Target, a putative PIN-family toxin component of a toxin-antitoxin system from the DPANN group: MTKIKAVLDTNIILSSIFWRGKEHEVVKKGLEGDYVLVTSKDIVDEVVRTLRDKFRFPEDKIEELLALLKNFCEIITIKTRLKIVTEDPTDDKIIETAVDGNADFIVTGDKHLLKLKEHKGIKIMSSGEFLELIGR

Starting nanobody: QVQLAESGGGLVQPGGSLRLSCSASGGVSSILYMGWYRQAPGKQRELVASIILGPLGFTNYADSVKGRFTISRDNVEKRVYLEMNNLKPEDTAVYYCNAATLDDSYWGQGTQVTVSS

Backbone model:
Amino acid sequence: MTKIKAVLDTNIILSSIFWRGKEHEVVKKGLEGDYVLVTSKDIVDEVVRTLRDKFRFPEDKIEELLALLKNFCEIITIKTRLKIVTEDPTDDKIIETAVDGNADFIVTGDKHLLKLKEHKGIKIMSSGEFLELIGR
Amino acid sequence: QVQLAESGGGLVQPGGSLRLSCSASGGVSSILYMGWYRQAPGKQRELVASIILGPLGFTNYADSVKGRFTISRDNVEKRVYLEMNNLKPEDTAVYYCNAATLDDSYWGQGTQVTVSS
């Protein structure tokens, strides 16, 4: 049985830190190994910058998050640069990470990405849809 | 849209106390962060104190105000307070409330605090 690979939107990771909801459960299951959580340096850097600069997180808490991601996620370096019809570079790096990381799924709350439904065989779904998929 | 309303500024003598209040209205359920910033004439806006809302509860203070100022929150009304004690002339500034969601950041119009004899 090959484990599912999924890339999480930056805001899924951020939401998981603030709330114990579906986003938290998705991240938790990835860190626990229920699926392969694929991410990239670009996504991780955005999460860290947002926590440090916007939310003023203590540095020791940021370091704890980084250690979890490094130990329990597949972190790739993006080699593919896509010229996608999106106005948010954050959306581009999510898709680029999924392509370069050979992900099966992208998990997002972004309606623009959700409307695509898929990109190059990579299915795009909400946190709730993904939890139903892996919770069986 | 989140809207922020500050109150509690004023004129006070050195060594005195003030309590600032900031209430949020509008789309308040998505607010994750609230904080106080200040700007004196000719200076850059600087962080005074901040708090992460919800169970995390992390606070942050500028070194210049540690031990004198306290940020606190009212969970029910999405309101934060800044208790300012042992005020100094250097604390004179316009104090701005700031709130942030994952996507956006919001600012109040500011309240003047003046510490003078």

The site centers on the target's hydrophobic L14, I17, F18, W19, F55 and F57, bordered by polar residues including N11, R20, E23, K54 and R56. The nanobody meets it with L32 and Y33 in CDR1, I52, L56 and F58 in CDR2, and residues 100 to 103 in CDR3.

All structures and outcomes here are computed, not measured. Numbering is sequential along each chain and follows no antibody scheme. Mutations are always in the nanobody, and each trial is compared with the working design, the best so far.

## Trial 1

What does P55→M + F58→S do?

Prediction: It underperforms badly in silico and has no reliable pose. P55 only grazed target F18, but F58 lay against target F57, P58 and K61. Serine probably cannot replace that ring, although the two mutations are not separated.

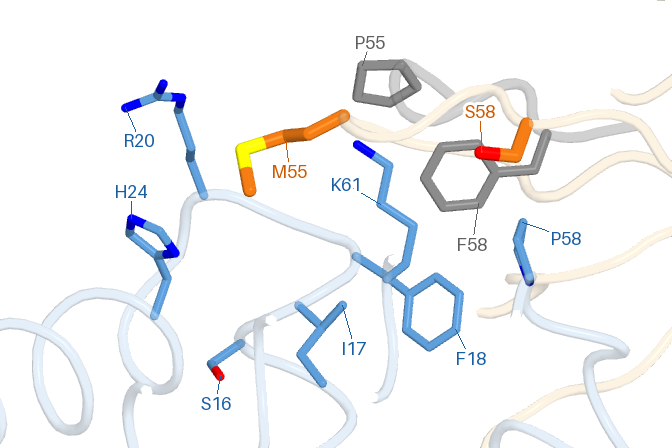
P55→M + F58→S near target F18, P58 and K61, with old side chains gray, new ones orange and target residues blue. Only one of the repeated predictions is pictured each time, with dashes for its possible hydrogen bonds; the text counts only contacts that most of the models share.

## Trial 2

How does L32→F + D104→Q fare?

Prediction: It comes out far behind, with no dependable placement on the target. D104 hardly reached target K54, whereas L32 nestled against target F18, W19 and F55. Another ring may crowd that aromatic cluster.

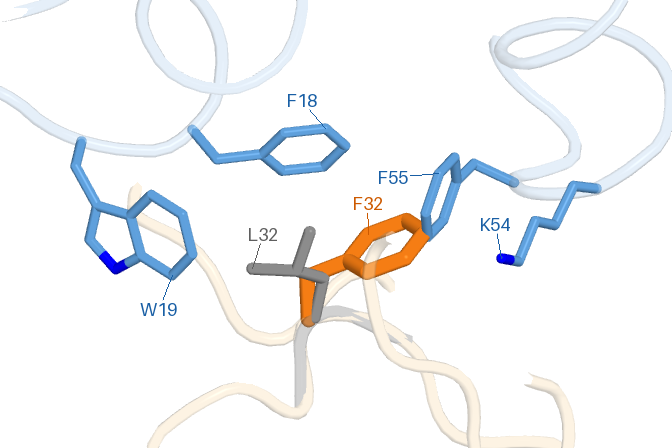
L32→F, laid onto the earlier pose, beside target F18, W19 and F55.

## Trial 3

What follows from L32→W + Y33→E + I52→W?

Prediction: The variant underperforms by a wide margin, and its pose is uncertain. L32 and I52 both touched target F18 and F55, where two tryptophans may not fit. The effect of replacing Y33, which rested on target F55 and R56, cannot be read separately.

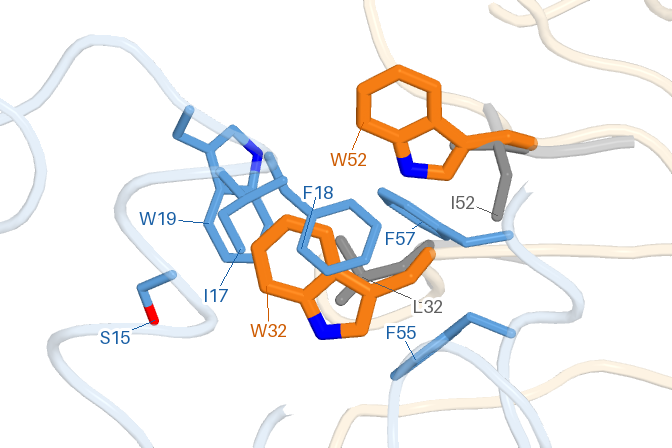
I52→W and L32→W, laid onto the earlier pose, near target F18, W19, F55 and F57.

## Trial 4

Where does L32→R + A100→F land?

Prediction: It lands far behind, without a trustworthy pose. Arginine brings length and charge to leucine's place among the target's rings, and phenylalanine adds bulk where A100 met target K54. Either could disturb the fit.

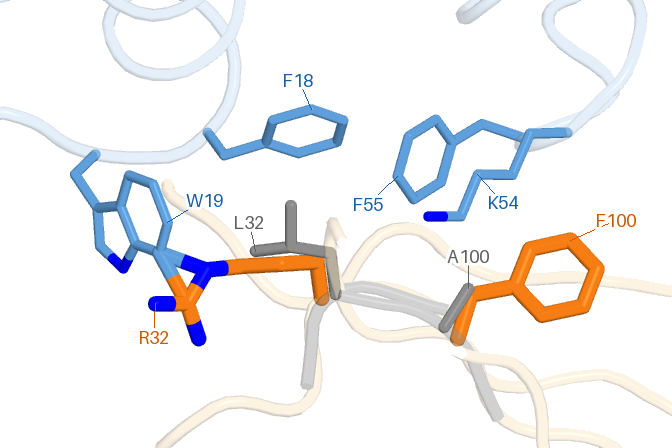
L32→R + A100→F with target F18, W19, K54 and F55.

## Trial 5

What is the effect of F58→L + L102→F + D103→G?

Prediction: This set underperforms severely, and no clear binding mode emerges. L102 fitted among target L14, S15, F18 and F55, a space that may not suit a rigid ring. Glycine also lacks the side chain with which D103 hydrogen-bonded to target N11, and leucine removes the ring at 58.

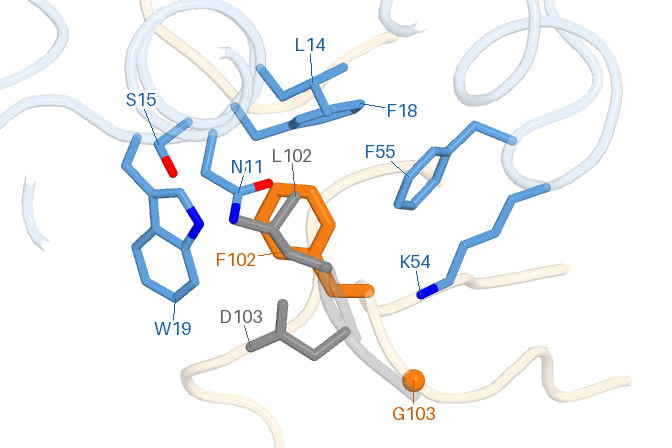
L102→F and D103→G near target N11, L14, F18 and F55.

## Trial 6

How does I52→Y + L56→Y + F58→D compare?

Prediction: It comes out far behind, and its position on the target is unresolved. These three residues formed a nonpolar face against target I17, F18, F55, F57 and P58. Two bulky tyrosines and a charge plausibly spoil the match.

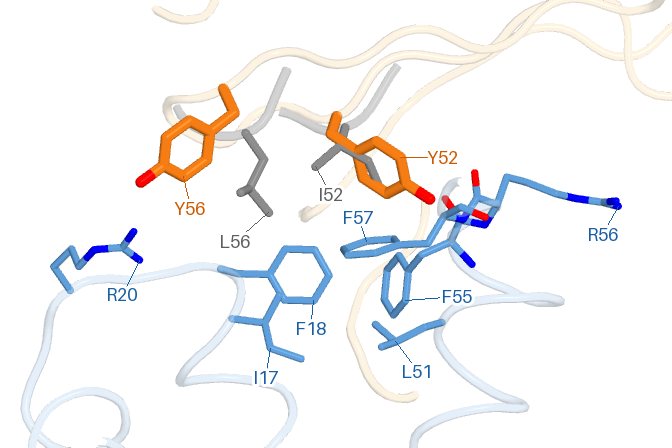
L56→Y and I52→Y, laid onto the earlier pose, beside target I17, F18, F55 and F57.

## Trial 7

What happens with S50→D + F58→L + D103→E?

Prediction: It underperforms in silico and lacks a reliable pose, so the starting nanobody remains the working design. S50 only brushed target R56, and whether aspartate pairs with that arginine or glutamate reaches target N11 is unknown. Losing the F58 ring is one possible cost.

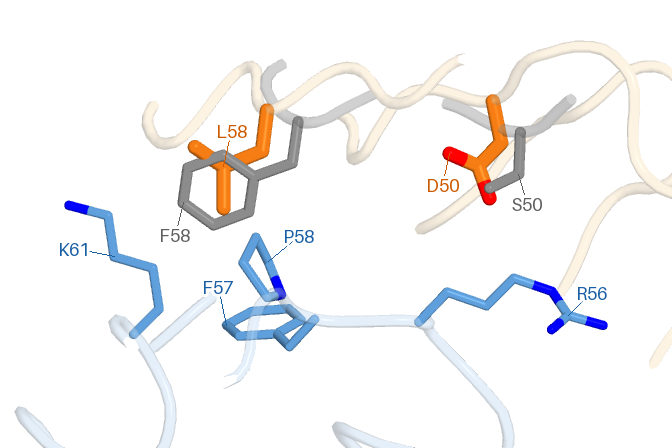
F58→L and S50→D with target R56, F57, P58 and K61.

## Trial 8

What does P55→R + D103→E bring?

Prediction: The pair outperforms the start and becomes the working design. Where proline made little contact, R55 hydrogen-bonds to the backbone of target I17 and lies against target R20, despite their like charges. E103 keeps the hydrogen bond to target N11. The new contacts suggest that arginine helps, but neither mutation is tested alone.

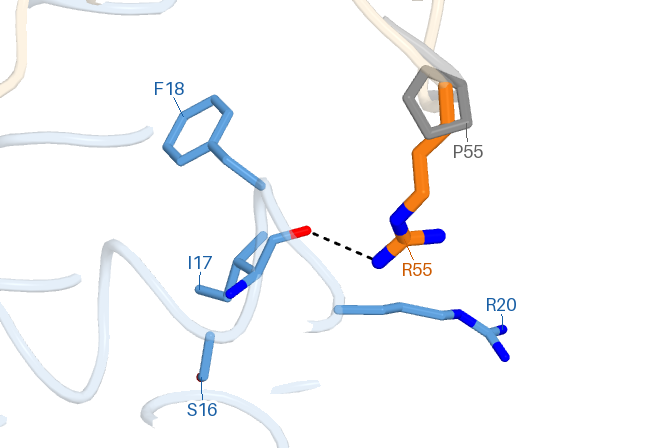
P55→R beside target I17, F18 and R20.

## Trial 9

How does I52→V + L56→F perform?

Prediction: It comes out behind. Valine, one carbon shorter, keeps target F57 but loses target F18 and F55, while F56 touches the same residues as leucine. The nanobody's Y37 and N60 gain hydrogen bonds to target R56, apparently too little to offset the lost packing.

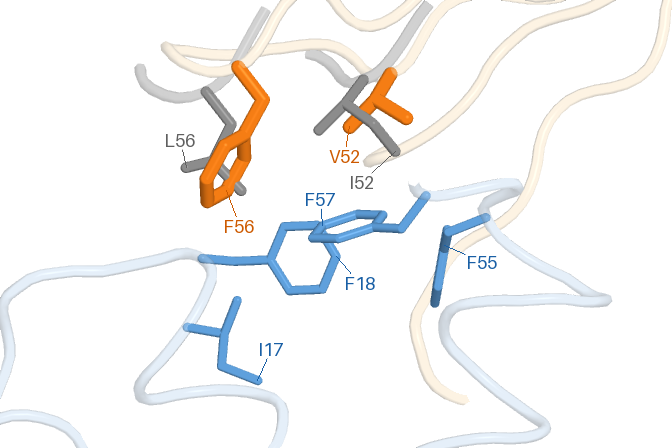
L56→F and I52→V against target I17, F18, F55 and F57.

## Trial 10

What comes of Y33→F + F58→S + E103→K?

Prediction: It underperforms the working design. F33 preserves the packing on target F55 and R56, but S58 makes no lasting contact, and K103 gives up the hydrogen bond to target N11. The nanobody's I52 also loses target F55. These losses seem to outweigh a new hydrogen bond from its Y37 to target R56.

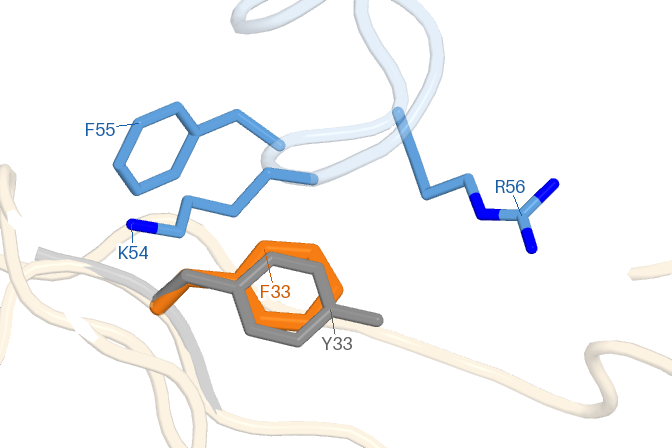
Y33→F next to target K54, F55 and R56.

## Trial 11

Where does V28→T + S30→R + L32→A rank?

Prediction: It comes out ahead, and all three mutations carry forward. Position 28 makes no lasting contact either way. R30 reaches target W19, which serine did not, and arginine is well suited to lying along an aromatic ring. A32 keeps all three of leucine's aromatic partners, and the nanobody's L102 now meets target W19 too. The smaller residue may let the loops settle closer.

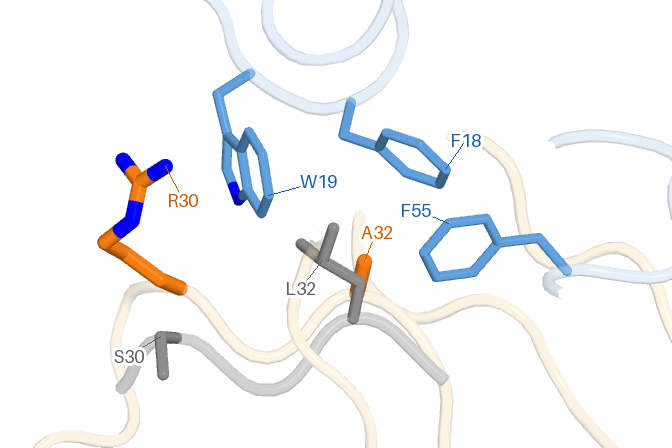
L32→A and S30→R with target F18, W19 and F55.

## Trial 12

What does L56→V + T101→I + L102→V change?

Prediction: It underperforms heavily in silico. V56 loses target F18 and only skims target I17 and F57. V102 picks up target N11 but loses target S15, W19 and F55, and the nanobody's A32 loses target W19 as well. Positions 101 and 102 retain their backbone hydrogen bonds to target K54, and new ones form elsewhere, so reduced hydrophobic reach is the likelier explanation.

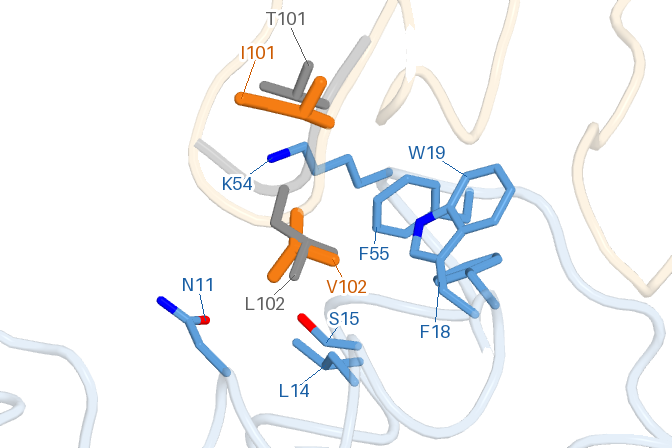
L102→V and T101→I near target L14, F18, W19, K54 and F55.

## Trial 13

How does R30→K + A32→L turn out?

Prediction: It falls behind the working design. Lysine keeps the charge but lacks arginine's flat end, and scarcely reaches target W19. Leucine touches the same three target rings as alanine, so its bulk adds no partners. The result favors R30 and A32 as a pair without dividing the credit.

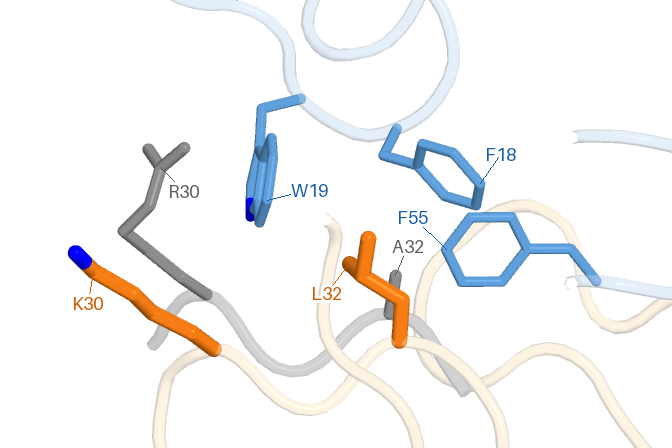
A32→L and R30→K beside target F18, W19 and F55.

## Trial 14

What results from S29→D + Y33→E?

Prediction: It outperforms the working design and replaces it. Position 29 still only grazes target W19. E33 stays against target F55 and turns tyrosine's packing on target R56 into a salt bridge. The nanobody's S50 gains a hydrogen bond to that arginine, while its R55 loses the one to target I17. Charge pairing probably explains the gain, which suggests that the tryptophans were the difficulty in trial 3.

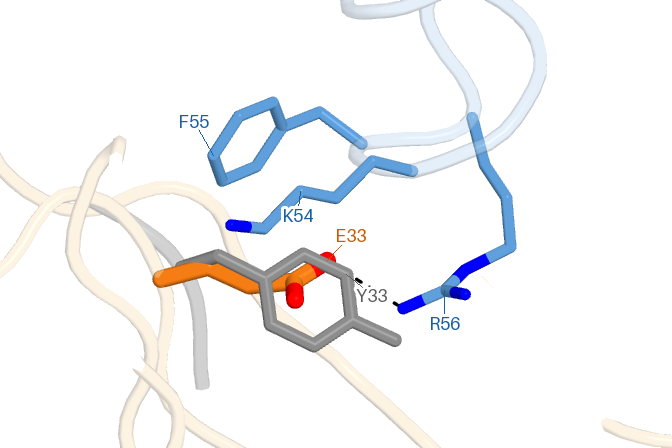
Y33→E with target K54, F55 and R56.

## Trial 15

What is the outcome of R30→L + E33→M + L102→E?

Prediction: It comes out far behind. In the working design, R30 rests on target W19 and forms a salt bridge with target E23, whereas leucine merely brushes the ring. M33 cannot form the salt bridge to target R56, and the nanobody's S50 loses its bond there too. E102 gains a hydrogen bond to the backbone of target S15 but loses target F18 and F55, probably a poor exchange in such hydrophobic surroundings.

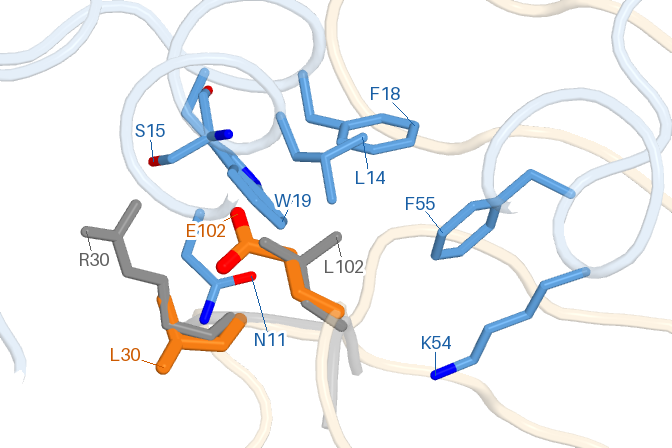
L102→E and R30→L near target L14, S15, F18, W19 and F55.

## The final design

The best design is that of trial 14: QVQLAESGGGLVQPGGSLRLSCSASGGTDRIAEMGWYRQAPGKQRELVASIILGRLGFTNYADSVKGRFTISRDNVEKRVYLEMNNLKPEDTAVYYCNAATLEDSYWGQGTQVTVSS

It carries V28→T + S29→D + S30→R + L32→A + Y33→E + P55→R + D103→E. It far outperforms the start in silico, and its interface is predicted with confidence.

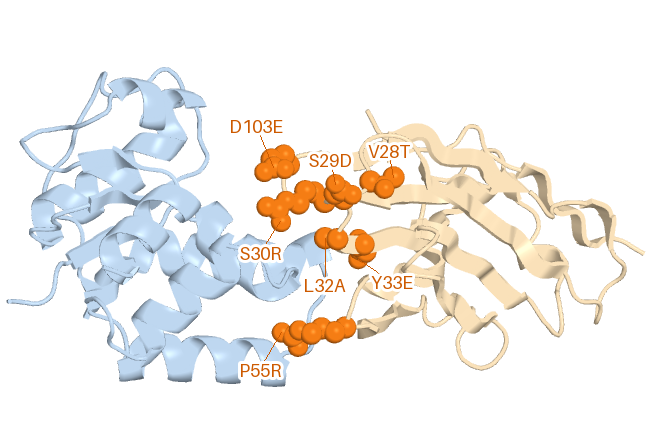
The whole final complex, with the target pale blue, the nanobody pale orange and side chains that differ from the start as orange spheres.

## What this target wants

The predictions favor a closely fitted hydrophobic core. The nanobody's L102 covers target L14, F18, W19 and F55, I52 meets target F18, F55 and F57, and L56 meets target I17 and F57. Small alanine suits position 32, and phenylalanine at 58 covers target F57, P58 and K61. Backbone hydrogen bonds from 101 and 102 hold target K54.

Around that core, they favor arginine at 30 for target W19 and E23, glutamate at 33 for target R56, and an acidic residue at 103 for target N11. Arginine at 55 accompanies a gain despite lying near target R20. The nanobody's L47, S50 and N60 add further contacts with target R56.

The predictions disfavor bulky residues at 32, aromatics or valine at 52, 56 and 102, charge at 102, and any tested replacement of F58. Because every trial combines mutations, these preferences are inferred from patterns, and none is established for a position alone.